Interface edits in a nanobody designed against a DUF4649 protein

A helical tryptophan is the most distinctive residue of the site on this target, a DUF4649 domain-containing protein from Lactobacillaceae. The site combines hydrophobic helix faces with loops bearing aspartates.

Target sequence: MMKIYYKADYDKKEVEFEKPSDFVGSLLVDDPELQDGYEVYKVTVAGQEVTEFTGKTMLDLFNYYWKRV

Starting nanobody (VHH): QVQLVESGGGLVQAGGSLRLSCAASGSSSSINIMGWYRQAPGKQRELVAAISDEGNTLYADSVKGRFTISRGNAKNTVYLQMNSLSVEDTAVYYCAAFIEGYDLELGQEVLKKYWGQGTQVTVSS

The predicted pose of the binder on its target:
């Protein structure tokens, strides 16, 4: 279980994916719900916070994970 | 700025195979990700397979084990080997290219997306 805590403008939101490859695939569509520039402020995988991620945007998180799927 | 040309589509009997090719031109920068999408009549375009410039791959569950995506040596060409085709695979198949670029308006990197015009794949029973 991957959980992403992000801001769409000023609204804090969360979204879940069964696995990181599902997150990666969600940005590889015509009109993704998750926009490249959304600020990501917390990520958990299997209930543990991913502290190695040092980027700030959804695209940064995408680039972190597609090399790890 | 980037042009994508698909080829290899056609009519094939169920259980058969096809190989799709796509060539990208007009890009001076590396293409980060190339992929194949498909759209059946009355349905939304869906991801079939994607491959990074480092060879990482992603497949839709419906095609795993039957389809193989690969990339040419220059990494501006992508192929989709489609085996064990069924009527459910009938669709227009689109090549896509994804390139990171800086968006001055947003002041950040974005993933720019480019699409081909599509090639028809028809699987007869």
């Amino acid at each position: 279980m991957m959980k992403i805590y992000y801001k769409a403008d000023y609204d804090k939101k969360e979204v879940e994916f069964e696995k990181p490859s599902d997150f990666v695939g969600s940005l590889l569509v015509d009109d993704p719900e998750l926009q490249d520039g959304y600020e990501v402020y917390k990520v958990t995988v299997a209930g543990q916070e991913v502290t190695e991620f040092t980027g700030k945007t959804m695209l940064d998180l995408f680039n972190y994970y597609w090399k790890r799927v | 700025q980037v042009q994508l040309v698909e080829s290899g589509g056609g009519l094939v009997q169920a259980g058969g195979s096809l190989r799709l090719s796509c060539a990208a031109s007009g890009s001076s920068s590396s293409i980060n990700i190339m992929g194949w999408y498909r759209q059946a009549p009355g349905k939304q375009r869906e991801l079939v397979a994607a491959i990074s410039d480092e060879g990482n791959t992603l497949y839709a569950d419906s095609v795993k084990g039957r389809f193989t995506i690969s990339r040419g040596n220059a990494k501006n060409t992508v192929y989709l080997q489609m085996n064990s085709l069924s009527v459910e695979d009938t669709a227009v198949y689109y090549c896509a290219a994804f390139i990171e670029g800086y968006d001055l308006e947003l002041g950040q990197e974005v993933l720019k997306k480019y699409w081909g015009q599509g090639t028809q794949v028809t699987v007869s029973s």

Numbering is sequential along each chain and follows no antibody scheme. All structures and outcomes come from computation, and none from an assay. Each variant edits the template, meaning the best design so far.

At the start, binder Tyr37 and Phe98 rest on target Leu28, while binder Arg45 and Trp115 engage target Asp30. Binder Ile33 and Leu111 cover target Phe62, and binder Ser52 meets target Trp66.

Following Q108L in CDR3, the complex is predicted to be about equally stable. Glutamine only grazes target Gly37 and Thr57. Leucine settles against Gly37 without evident benefit, and the template stays.

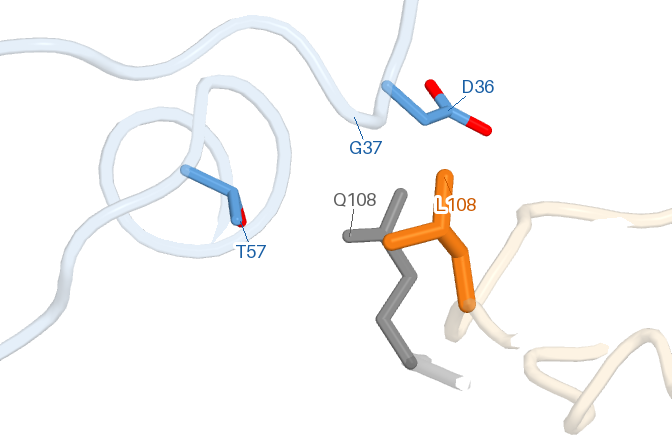
Q108L near target Asp36, Gly37 and Thr57, with the old side chain gray, the new one orange and target residues blue. In every panel, a dashed line is a polar contact in that particular model; some don't hold up in repeat predictions, and the text doesn't count them.

The S52I, L58N, E100R, E109D variant is expected to bind less avidly than the template. In the template, Ser52 and Leu58 of CDR2 contact target Trp66 and Val24, while in CDR3 Glu100 hydrogen-bonds to target Asn63 and Glu109 brushes target Leu59. The variant cannot be placed reliably. Charge reversal at 100 or lost hydrophobicity at 58 could contribute, but neither is isolated.

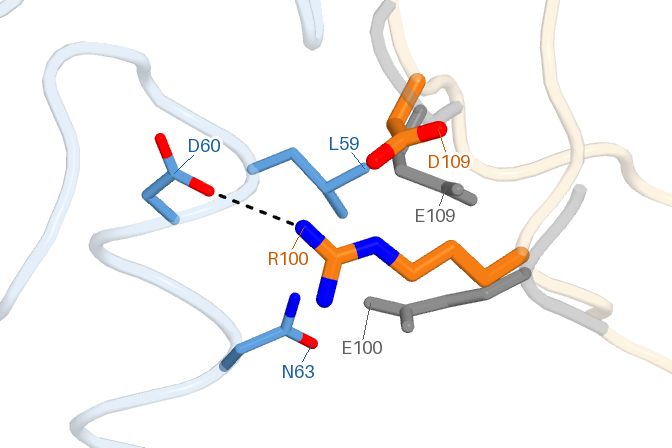
E100R and E109D near target Leu59, Asp60 and Asn63.

As a result of N32V, T57D, E100N and K113W, predicted affinity decreases. Binder Asn32 and Thr57 make little or no contact beforehand, whereas Glu100 and Lys113 hydrogen-bond to the target's Asn63 and Val29 backbone. Disturbing those bonds may matter, but the variant's position is too uncertain to tell.

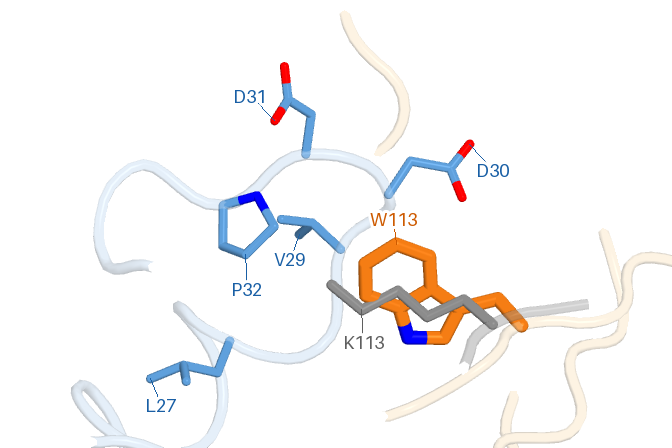
K113W near target Leu27, Val29, Asp30 and Pro32.

If F98V is made in CDR3, the template is predicted to be roughly matched as a binder. The smaller valine nearly loses target Leu28, and binder Trp115 loses its hydrogen bond to target Asp30. New packing may compensate: binder Leu47 and Lys113 reach target Leu28, and binder Leu111 reaches target Leu59. The template keeps Phe98.

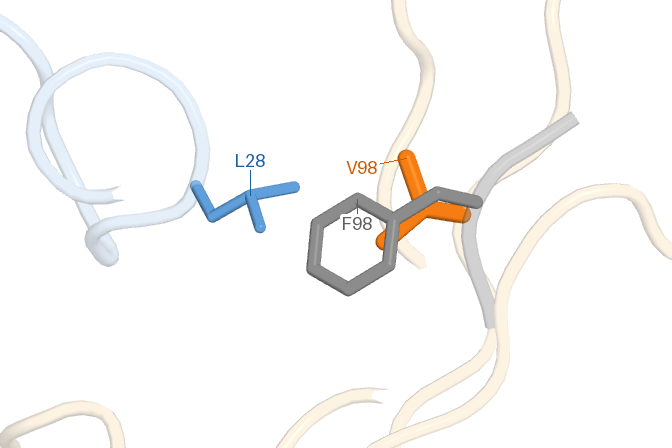
F98V beside target Leu28.

Together, I33Y, V110R, L111V and K113L are predicted to disfavor complex formation. The original residues cover target Phe62 (positions 33 and 111), engage target Asp36 (110 and 111) and bond to the target's Val29 backbone (113). No dependable arrangement emerges for the variant, so the loss cannot be traced to one edit.

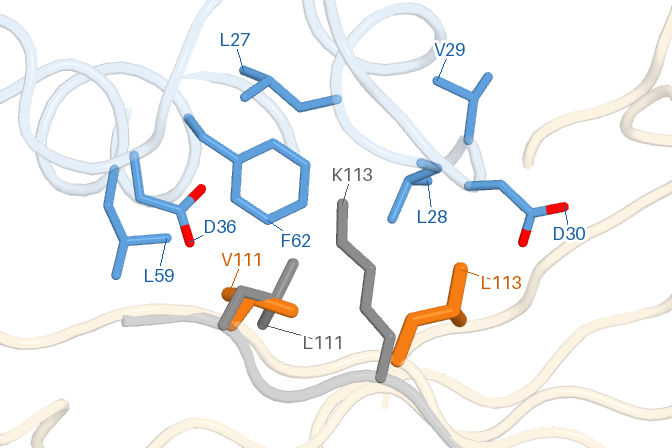
L111V and K113L, laid onto the template's pose, near target Leu28, Val29, Asp36 and Phe62.

Following Q108R, the modelled complex is about as stable as before. Where glutamine makes glancing contact, arginine lies against target Gly37 and forms a salt bridge with target Asp36. The cost of desolvating both charges may offset their attraction, and the edit is not adopted.

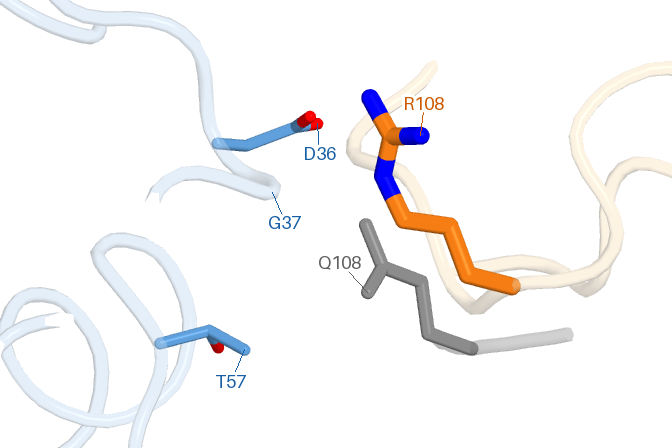
Q108R near target Asp36, Gly37 and Thr57.

The L58V variant is expected to bind less avidly than the template. Binder Leu58 rests on target Val24, and with valine there the complex has no trustworthy geometry. Because this edit stands alone, it suggests that the shorter, β-branched side chain fits this hydrophobic patch poorly.

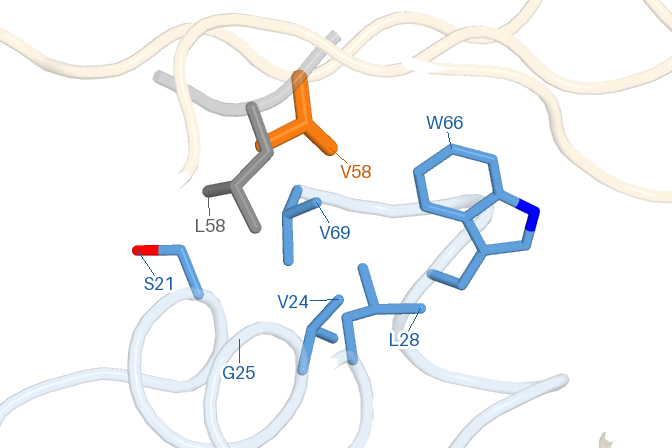
L58V near target Val24, Leu28 and Trp66.

As a result of Q108Y, predicted affinity increases. Tyrosine replaces glutamine's marginal contacts with packing against both Asp36 and Gly37 of the target. Its flat ring plausibly covers this loop better than leucine or arginine, since glycine leaves the backbone accessible. This variant becomes the template.

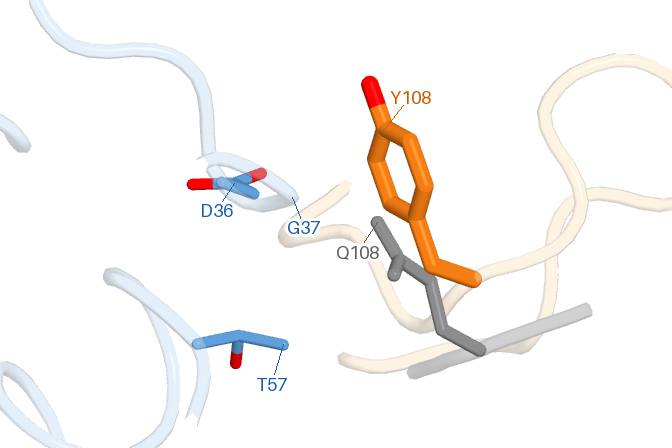
Q108Y near target Asp36, Gly37 and Thr57.

If L58N, Y108W, E109Y and L111I are made, the template is predicted to remain by far the better binder. In it, Leu58 meets target Trp66, Tyr108 covers target Asp36 and Gly37, Glu109 is peripheral, and Leu111 engages target Asp36 and Phe62. The variant has no reliable placement, perhaps because several packing residues change at once.

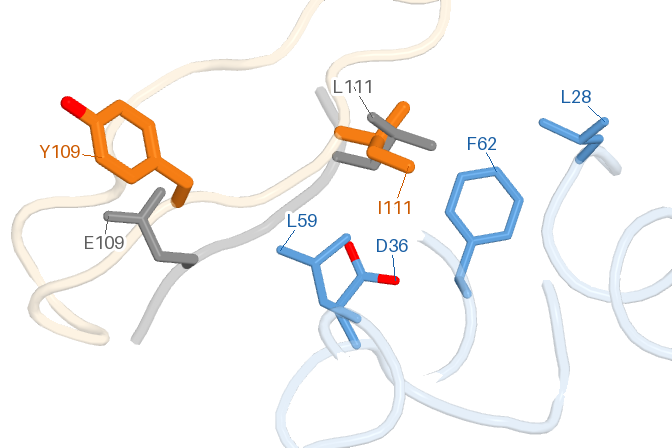
L111I and E109Y near target Leu28, Asp36, Leu59 and Phe62.

N32D in CDR1 is predicted to leave complex formation essentially unaffected. Neither asparagine nor aspartate holds a lasting contact with the target here, which may explain why the added charge is tolerated. The template is unchanged.

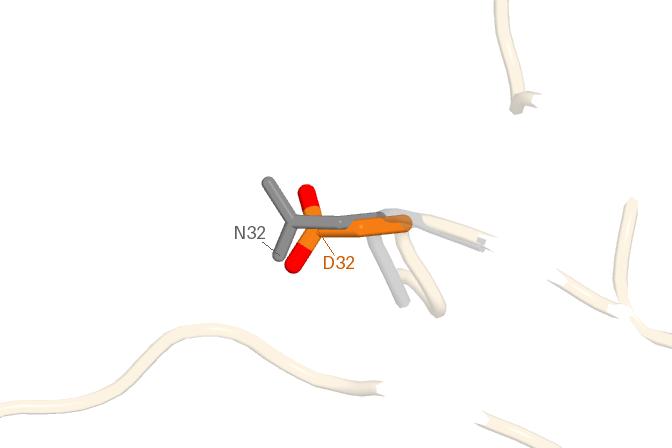
N32D, with no target residue close enough to be drawn.

Following K113A, the computed complex is about equally stable. Lysine lies against target Val29 in this template, whereas alanine only skims target Asp30, and binder Ile33 gains contact with target Leu28. The long cationic side chain appears dispensable, though the template retains it.

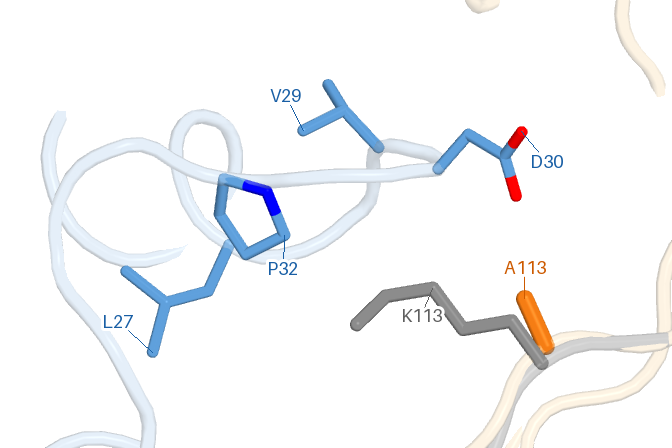
K113A near target Leu27, Val29, Asp30 and Pro32.

The I33T, E100Q, L104D, L111M variant is expected to bind far more avidly than the template. Binder Thr33 gives up isoleucine's contact with target Phe62 but stays against target Trp66 and adds a hydrogen bond to it. Binder Met111 keeps the backbone bond to target Asp36, and its flexible side chain spans target Leu59 as well as Phe62. Binder Gln100 preserves glutamate's contacts with target Leu59 and Asn63 without the charge, and position 104 still makes no steady contact.

Elsewhere, binder Arg45 regains its salt bridge with target Asp30, and binder Glu54 packs against target Lys67. Binder Tyr108 and Val110 lose their packing with target Asp36, and binder Trp115 its hydrogen bond to target Asp30. Better polar pairing and broader hydrophobic coverage may explain the gain, but no edit can be credited alone. All four enter the template.

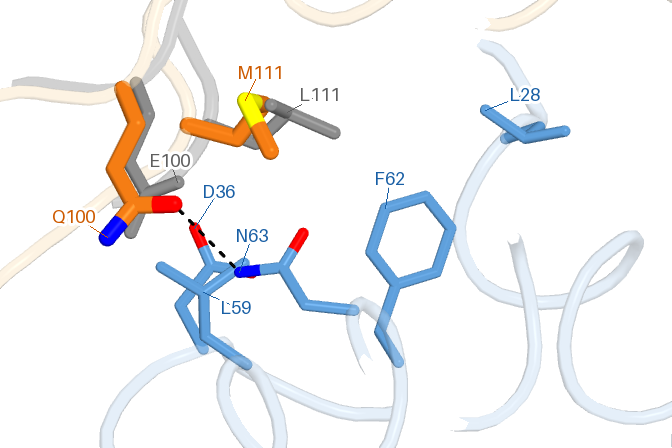
L111M and E100Q near target Asp36, Leu59, Phe62 and Asn63.

As a result of N32Y, T33I, L58F and Y108W, predicted affinity decreases sharply. Binder Tyr32 keeps the hydrogen bond that Asn32 now makes to target Asn63, and binder Trp108 still meets target Gly37. Binder Phe58 spreads beyond target Val24 and Trp66 to Ser21, Gly25 and Leu28. However, binder Ile33 trades the hydrogen bond to target Trp66 for contact with target Phe62, and binder Glu54 and Phe98 lose their packing with target Lys67 and Leu28. The larger rings may unsettle the fit despite touching more of the surface.

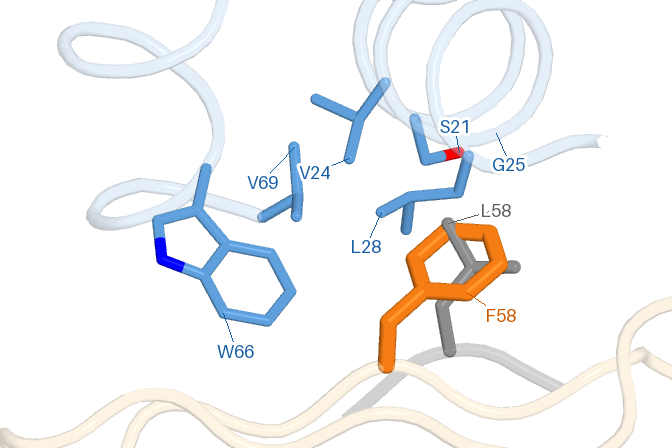
L58F near target Ser21, Val24, Gly25, Leu28 and Trp66.

If E109Y is made, the template is expected to be about matched as a binder. Tyrosine, like glutamate, only brushes target Asp36 and Leu59, so a ring apparently has little to cover here. The edit is not kept.

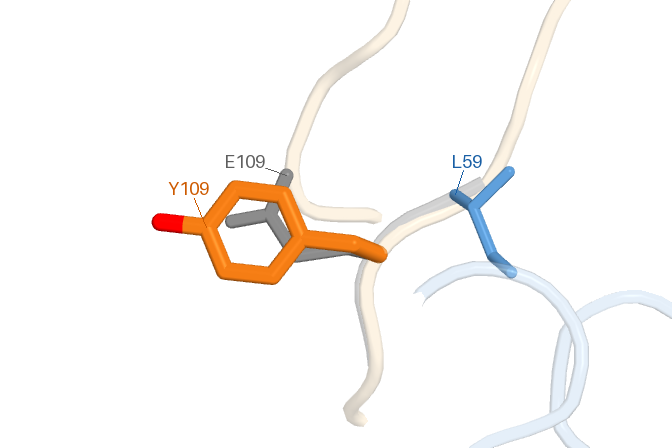
E109Y beside target Leu59.

Combined, N32D, S52N, K112R and K113R are predicted to leave complex formation largely unaffected. Binder Asp32 loses the bond to target Asn63, while binder Asn52 adds one to the backbone of target Trp66. Binder Arg113 exchanges bonds to the target backbone at Val29 and Asp30 for one at Leu27, and leans on target Pro32. Position 112 remains out of steady contact. Gains and losses may cancel, and the template stands.

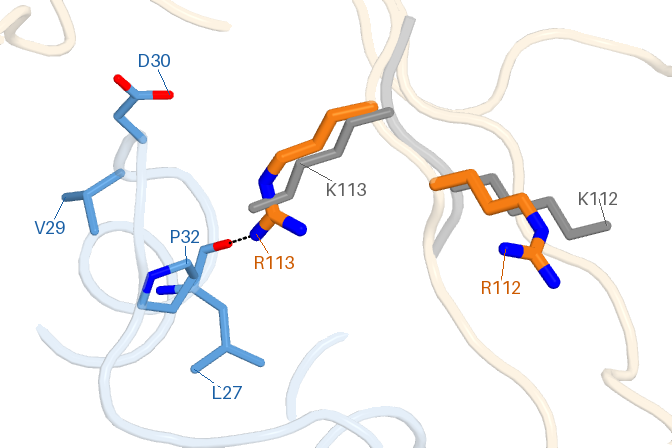
K113R and K112R near target Leu27, Val29, Asp30 and Pro32.

Following N56W in CDR2, the modelled complex is less stable. Asparagine fits against target Trp66 and Lys67, but tryptophan retains only Lys67, suggesting that it is too bulky for this spot. New packing of binder Leu58 on target Ser21 and binder Tyr108 on target Asp36 does not make up the difference.

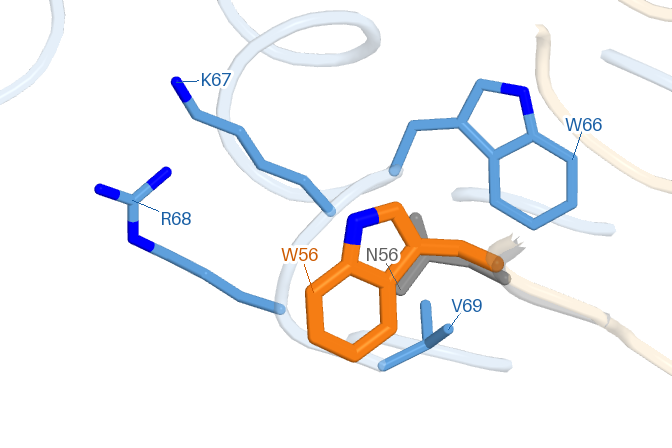
N56W near target Trp66, Lys67, Arg68 and Val69.

The best design overall carries I33T, E100Q, L104D, Q108Y and L111M. It is predicted to bind far better than the starting nanobody, and its interface is modelled with confidence.

Final sequence: QVQLVESGGGLVQAGGSLRLSCAASGSSSSINTMGWYRQAPGKQRELVAAISDEGNTLYADSVKGRFTISRGNAKNTVYLQMNSLSVEDTAVYYCAAFIQGYDDELGYEVMKKYWGQGTQVTVSS

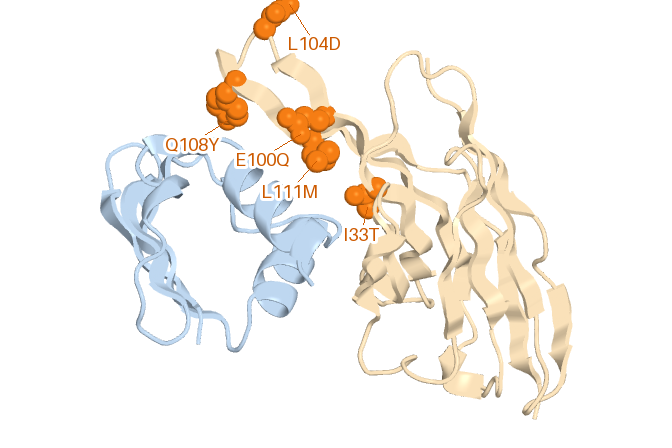
The final complex, with the target pale blue, the binder pale orange and side chains that differ from the start as orange spheres.

Against the target's helices, the predictions favor side chains of moderate size: leucine at binder position 58 on target Val24 and Trp66, and asparagine at 56 beside target Trp66 and Lys67. As a group, they also favor a small hydroxyl at 33 for target Trp66, a neutral amide at 100 for target Asn63, and methionine at 111 across target Leu59 and Phe62. They favor tyrosine at 108 over target Gly37, the only single edit that helps. Binder Tyr37, Arg45 and Trp115, never edited, hold the target's Leu28 to Asp30 stretch.

Binder positions 32, 98, 109 and 113 tolerate the single edits tried. The predictions disfavor valine at 58, tryptophan at 56 and most combinations that replace several contact residues at once, and an added salt bridge or a wider footprint does not by itself improve predicted binding.